A tryptophan on one helix of the target, the ribonuclease VapC from Actinomycetes, sat amid the binding site, with a nonpolar patch beside it and charged side chains around the rim. The binder was a helical minibinder of 64 residues. Nothing here was measured: the structures and the effects of the edits all came from computational prediction.

Target sequence: MIVVGDTSGLVAAFNPADEEHSRARAVLQEAALTVLSPLVLLEIEHVTTRNINRDAAYAVNDWLLAQERGGRIAIAEVTAEVLRVARQVQRRYAALKLDLTDATNVALAERYETADILTLDRRDFRAVAPLTAHDAFRVLPDDF

Starting binder: NLLEDSLEYLEKMFASKDEKVQRFAVGVWDWAVEHSGNYTPEQQAAYEKYRAYLEKKAEEVRAR

Modelled complex:
Amino acid sequence: MIVVGDTSGLVAAFNPADEEHSRARAVLQEAALTVLSPLVLLEIEHVTTRNINRDAAYAVNDWLLAQERGGRIAIAEVTAEVLRVARQVQRRYAALKLDLTDATNVALAERYETADILTLDRRDFRAVAPLTAHDAFRVLPDDF
Amino acid sequence: NLLEDSLEYLEKMFASKDEKVQRFAVGVWDWAVEHSGNYTPEQQAAYEKYRAYLEKKAEEVRAR
């Protein structure tokens, strides 16, 4: 299973105090590859700094970057081509007012040929169609 | 190495008086333990350097 990691799901997977911790952690344990955009890394830093502190944010970021060598975490390249696809998603779903991070996750899901998203933000990923041949995103951990 | 840098932050977090910070450090440490069979030799050396101390601290936090 290849999964695209969104900010809310990853933050939950690292924080034992989160109600969704065990379920979000189980997604990462099941995934053969978890794909993170640099935009998600930035958001993880902001959220973790706000909720815990700066040391916690650096501990998570350094740990995630250390795992990239092990092959279970991919820090995806976000080129102009990926961003142009993300902009097309934002235009197609203008009423949703998707942020660039969410739209980039949709573009990366196509690039990695997966419909699996680790996120606690169900509404947006329920409303957006995958760019692959899949009928719908599998919004994890809810859709386990 | 980035793993060692992460583990140093965990030491600092376990020294914090804030229980929320200490509990978060347990969460990151749990991931480091989960991955321990898949480290490069350099990473494994860093992991072993911190393992006894960080596991002891994590157990102390869990016991509260």
């Amino acid at each position: 299973m290849i999964v695209v990691g969104d900010t809310s799901g990853l933050v939950a997977a690292f924080n034992p105090a989160d109600e969704e911790h065990s379920r979000a952690r189980a997604v990462l344990q099941e995934a053969a590859l978890t794909v993170l955009s640099p935009l998600v890394l930035l958001e993880i830093e902001h959220v973790t700094t706000r909720n815990i502190n700066r040391d916690a944010a650096y501990a998570v970021n350094d740990w995630l970057l250390a795992q990239e060598r092990g092959g279970r975490i991919a820090i995806a390249e976000v080129t102009a081509e990926v961003l142009r696809v993300a902009r097309q998603v934002q235009r197609r779903y203008a009423a949703l007012k998707l942020d660039l991070t969410d739209a980039t996750n949709v573009a990366l899901a196509e690039r990695y040929e997966t419909a699996d998203i680790l996120t606690l933000d169900r509404r947006d990923f329920r409303a957006v169609a995958p760019l692959t041949a899949h009928d719908a995103f599998r919004v994890l951990p809810d859709d386990f | 190495n980035l793993l060692e840098d992460s583990l140093e932050y965990l030491e600092k977090m376990f020294a914090s008086k804030d229980e929320k910070v200490q509990r978060f450090a347990v969460g990151v440490w749990d991931w480091a333990v989960e991955h321990s069979g898949n480290y490069t030799p350099e990473q494994q050396a860093a992991y072993e350097k911190y393992r006894a101390y960080l596991e002891k601290k994590a157990e102390e936090v869990r016991a509260r």

The binder's first helix laid Leu2, Ser6, Tyr9, Lys12 and Met13 along the target's stretch from Asp55 to Ala66. Its second helix set Phe24 among the target's Phe14, Ile52, Ala56 and Val60, and brought Trp31 and His35 against that tryptophan, Trp63. Each mutant was built on the reference, the best design up to that point, and compared with it.

The first mutant combined L3Y and R23F, and its predicted affinity was far below that of the starting design. The binder's Leu3 had only grazed the target's Trp63 and Ala66, and its Arg23 had just reached the target's Pro16. With aromatic rings at both positions, no reliable pose emerged, so neither edit could be singled out.

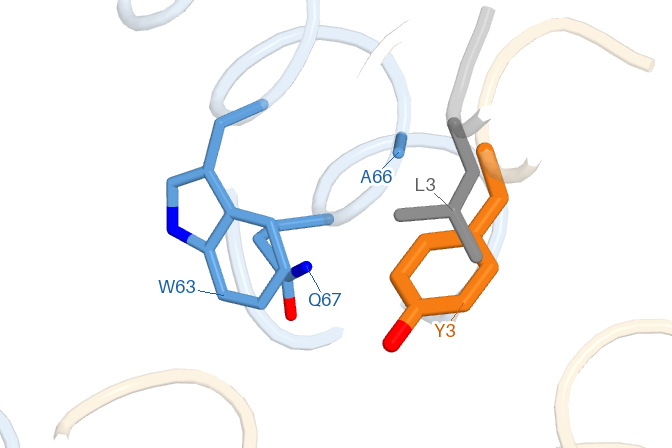
L3Y near the target's Trp63, Ala66 and Gln67, with the old side chain in gray, the new one in orange and target residues in blue. In every panel, a dashed line is a polar contact in that particular model; the text goes by what most predictions agree on, which may be fewer bonds.

Introducing Q43D left the predicted affinity about the same. On the binder's third helix, Gln43 had hydrogen-bonded to the backbone of the target's Ala66, whereas Asp43 formed a salt bridge with the target's Arg69. One polar contact apparently paid for the other, and Gln43 stayed.

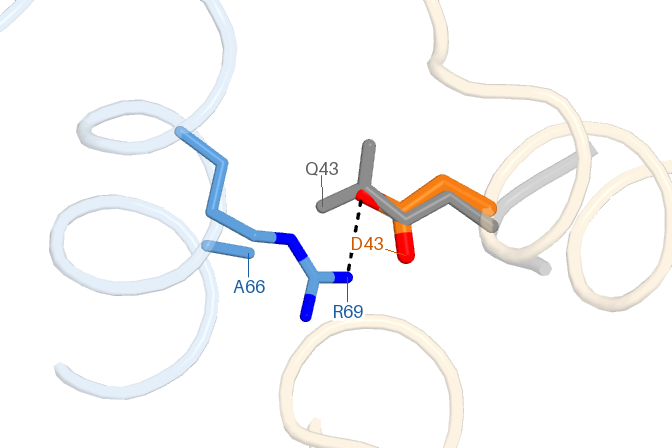
Q43D with the target's Ala66 and Arg69.

Carrying L3F, the binder formed a far weaker modelled interaction than the reference. The ring rested against the target's Trp63 and Ala66, but the binder's Leu2 lost the target's Ala66 and its Val21 lost the target's Ile52. An aromatic ring here may have levered the binder off its seat, which would also fit the earlier tyrosine mutant.

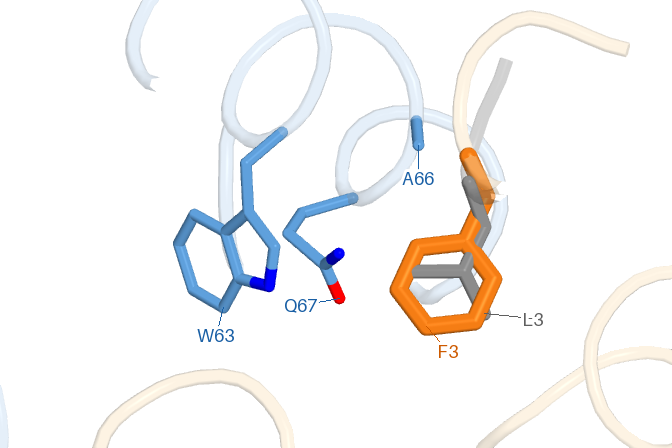
L3F beside the target's Trp63, Ala66 and Gln67.

With E34D and H35F, the complex was expected to be more stable, and this mutant became the reference. The shorter Asp34 kept the salt bridge to the target's Arg25 and the hydrogen bond to its Gln29. Phe35 gave up histidine's hydrogen bond to the target's Gln67 but still lay against Trp63 and Gln67, and also reached Arg72 and Ile73. The binder's Leu2 gained contact with the target's Asp62. Wider nonpolar coverage was a plausible cause, though the two edits were not separated.

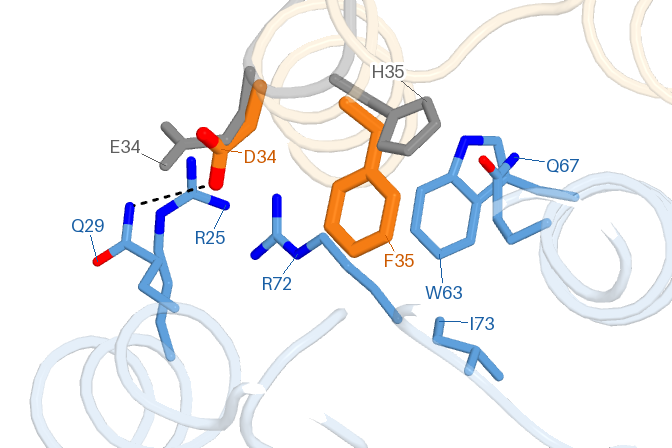
H35F and E34D with the target's Arg25, Gln29, Trp63, Gln67, Arg72 and Ile73.

The M13V and F35M mutant had a much lower computed affinity than the new reference. The binder's Met13 had lain over the target's Asp55 and Ala56, and its Phe35 beside the target's Trp63. Valine is shorter than methionine, and methionine lacks a flat ring, so either contact could have suffered, but no dependable pose was available to tell.

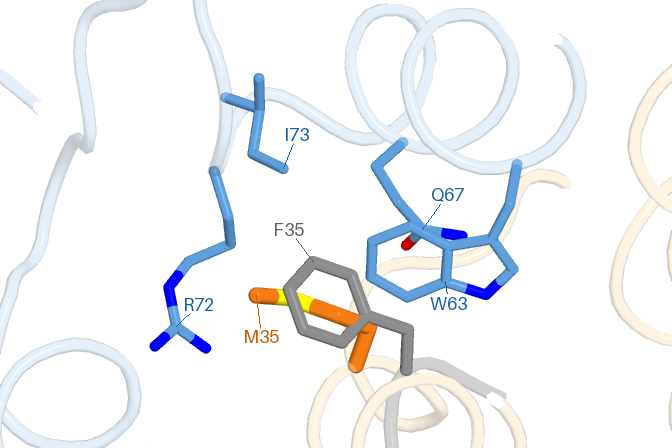
F35M among the target's Trp63, Gln67, Arg72 and Ile73.

Introducing R64Q kept the predicted affinity roughly where it was. Neither side chain at the binder's C-terminus made lasting contact with the target, which probably explained the indifference. The edit was not retained.

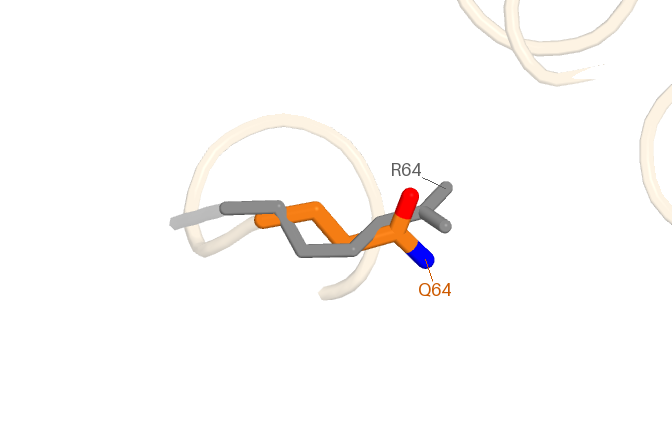
R64Q, with no target residue near enough to be drawn.

Carrying A32L, the binder interacted more weakly in the model than the reference did. Its Ala32 had only skimmed the target's Trp63, while leucine pressed against it. The binder's Leu3 and Trp31 also gained contact with the target's Ala66 and Ala13, respectively. These additions did not explain the decline, though leucine may have been too bulky for the space.

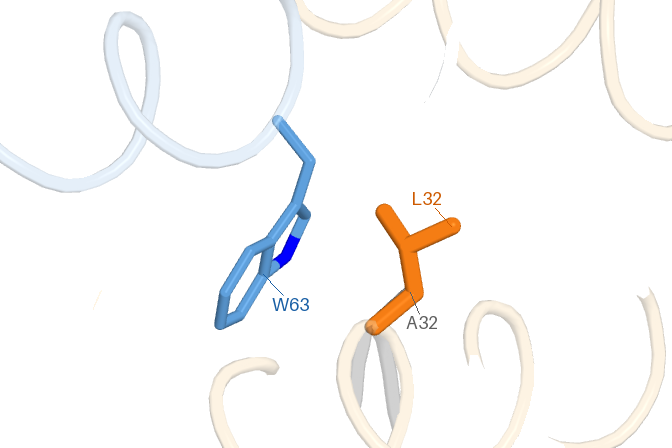
A32L next to the target's Trp63.

With D30F and F35L, the complex was predicted to be far less stable. Phe30 spread over the target's Pro16, His21 and Arg25, where aspartate had hardly touched Arg25, and Leu35 kept the target's Trp63, Arg72 and Ile73 but not Gln67. The second helix gained further contacts, while on the first, Leu2 lost the target's Leu65 and Ser6 lost its hydrogen bond to the target's Ala59 backbone. The binder seemed to have shifted at the first helix's expense.

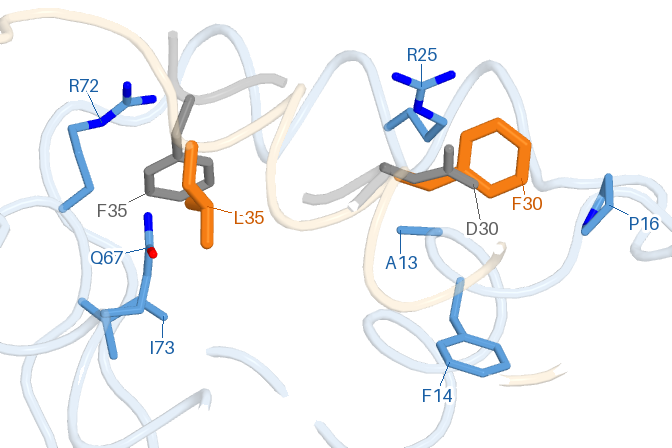
F35L and D30F, with the old binder laid onto the new pose, near the target's Phe14, Pro16, Arg25, Gln67, Arg72 and Ile73.

The F24L and F35V mutant fell far short of the reference in predicted affinity and could not be placed reliably. The binder's Phe24 had filled a largely nonpolar pocket formed by the target's Phe14, Asn15, Thr48, Ile52, Ala56 and Val60. Leucine might have underfilled it, but the ring at binder position 35 went at the same time, so the cause stayed open.

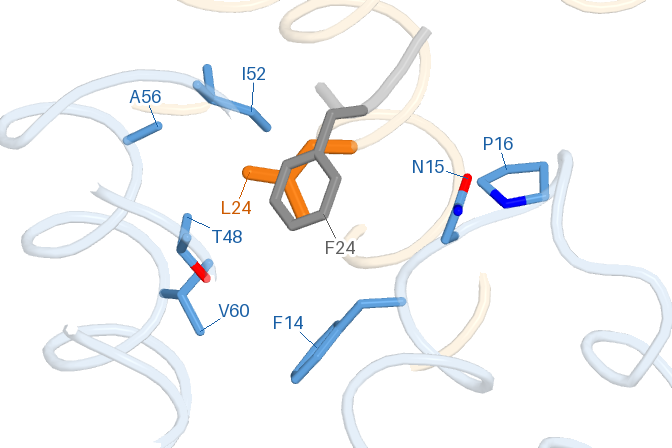
F24L among the target's Phe14, Asn15, Thr48, Ile52, Ala56 and Val60.

Introducing V28A and A32H lowered the computed affinity sharply, again without a trustworthy pose. The binder's Val28 had sat just within reach of the target's Phe14, Ala59 and Val60. Shrinking it may have opened a cavity, or the larger, polar His32 may have crowded the target's Trp63.

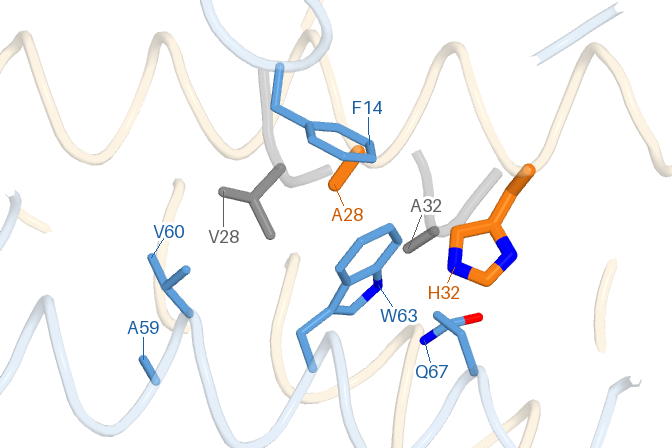
V28A and A32H with the target's Phe14, Ala59, Val60, Trp63 and Gln67.

Carrying W31I, the binder formed a stronger predicted interaction than the reference and took its place. Isoleucine lost tryptophan's hydrogen bond to the target's Ala13 backbone and its contact with Gln29, yet kept Phe14, Arg25, Leu28 and Trp63. The binder's Val28 now met the target's Phe14, its Asp34 rested on the target's Gln29, and its Tyr39 hydrogen-bonded to the target's Trp63, although its Phe35 left the target's Gln67. The smaller side chain probably let the helix settle more snugly.

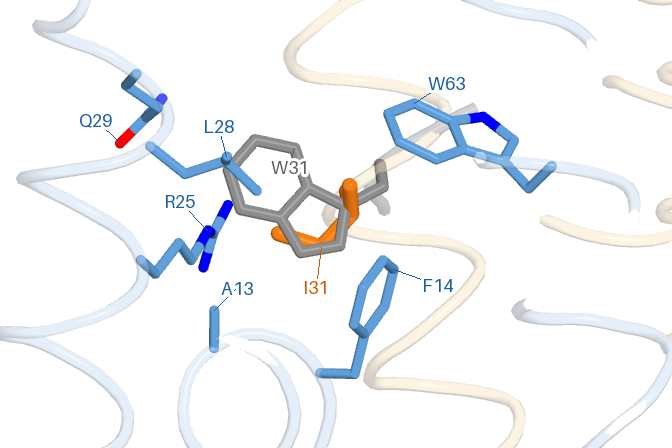
W31I with the target's Ala13, Phe14, Arg25, Leu28, Gln29 and Trp63.

With A32V, the complex was expected to be about as stable as the new reference. Valine made fuller contact with the target's Trp63 than alanine had, without the penalty seen for leucine. Its smaller size may have helped, though binder position 31 had also changed in between. Ala32 stayed.

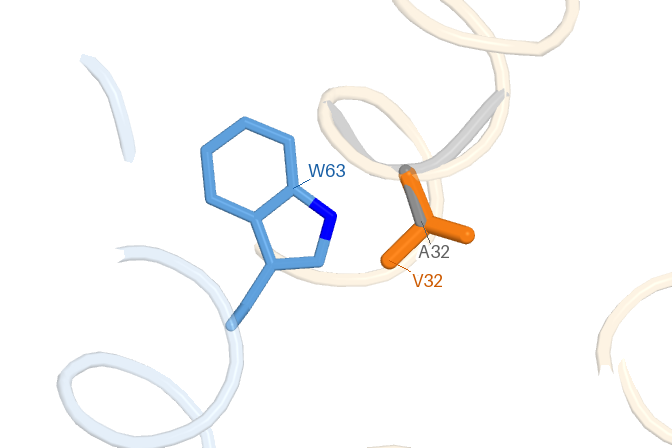
A32V next to the target's Trp63.

The D5I mutant's predicted affinity was much the same as that of the reference. The binder's Asp5 had sat near the like-charged Asp62 of the target. Isoleucine removed that pairing but scarcely reached Asp62, and the binder's Ser6 lost its packing against the target's Ala59. Any repulsion was apparently mild or its relief offset, and Asp5 remained.

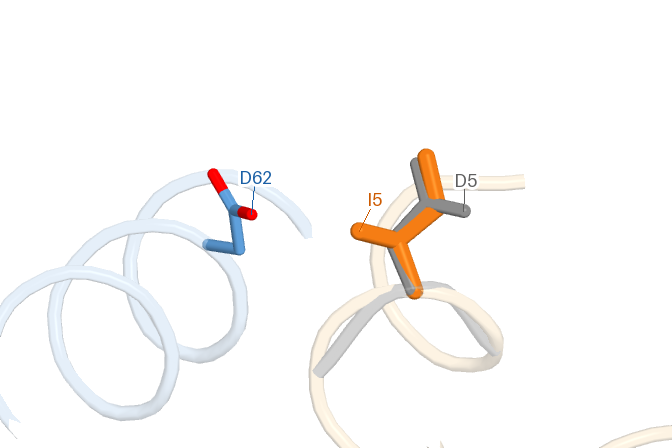
D5I near the target's Asp62.

Introducing K12R and N38L left the modelled affinity essentially unchanged, and neither was kept. Arg12 preserved lysine's salt bridge to the target's Asp55, though not its close packing. In the binder's loop, Leu38 stayed against the target's Arg72 but lost asparagine's contact with Gly70, including a backbone hydrogen bond. That bond seemed dispensable, at least in this pairing.

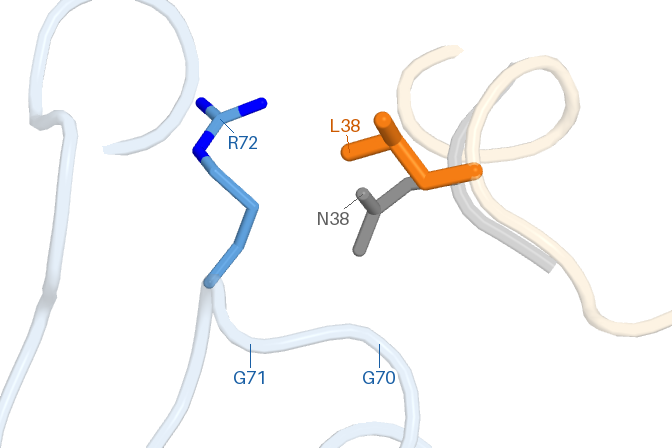
N38L by the target's Gly70, Gly71 and Arg72.

Carrying A32V and F35H, the binder roughly matched the reference in predicted strength, and the reference stood. Val32 again leaned on the target's Trp63. His35 kept only Trp63, giving up phenylalanine's contacts with the target's Leu28, Arg72 and Ile73, while the binder's Thr40 met the target's Glu68. Since A32V alone had been neutral, histidine appeared adequate here, which cautioned against crediting the earlier gain to H35F alone.

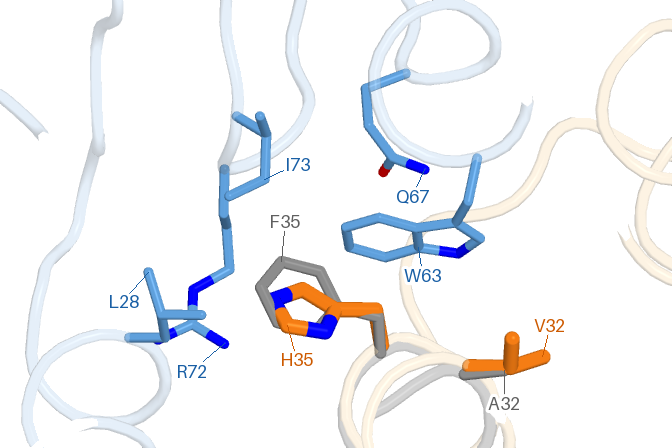
F35H and A32V with the target's Leu28, Trp63, Gln67, Arg72 and Ile73.

With D5V and A32W, the complex was computed to be far less stable. Val5 hardly reached the target's Asp62. Trp32 lay against the target's Ala59 and Trp63, and the binder's Tyr39 gained the target's Gln67, but its Ser6 lost the hydrogen bond to the target's Ala59 backbone. As isoleucine had been tolerated at binder position 5, crowding by tryptophan was the likelier cause, though it was not tested alone.

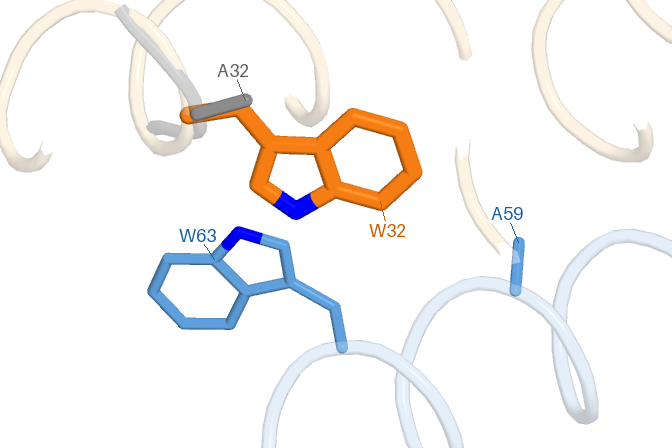
A32W with the target's Ala59 and Trp63.

The best design overall carried W31I, E34D and H35F. It was predicted to bind far better than the starting design, with a confidently modelled interface.

Final binder: NLLEDSLEYLEKMFASKDEKVQRFAVGVWDIAVDFSGNYTPEQQAAYEKYRAYLEKKAEEVRAR

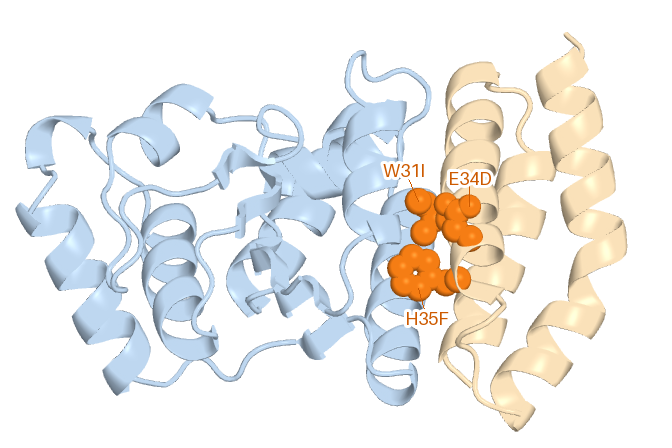
The whole final complex, with the target in pale blue, the binder in pale orange and side chains that differ from the start as orange spheres.

The predictions favored a close nonpolar fit around the target's Phe14 and Trp63. On the binder, that meant isoleucine over tryptophan at 31, with Val28 nearby and Phe24 in the pocket, although those two were only ever changed alongside other edits. Position 35 did best with a flat ring, phenylalanine or histidine; every mutant with a non-aromatic residue there fared badly, always with a second edit present. At the rim, the favored designs paired an acid at binder position 34 with the target's Arg25 and a base at 12 with its Asp55, and kept the binder's Ser6 bonded to the target's Ala59 backbone. Binder positions 5, 43 and 64 tolerated change. The predictions disfavored an aromatic ring at 3 and anything larger than valine at 32, where added contact seemed not to repay the bulk.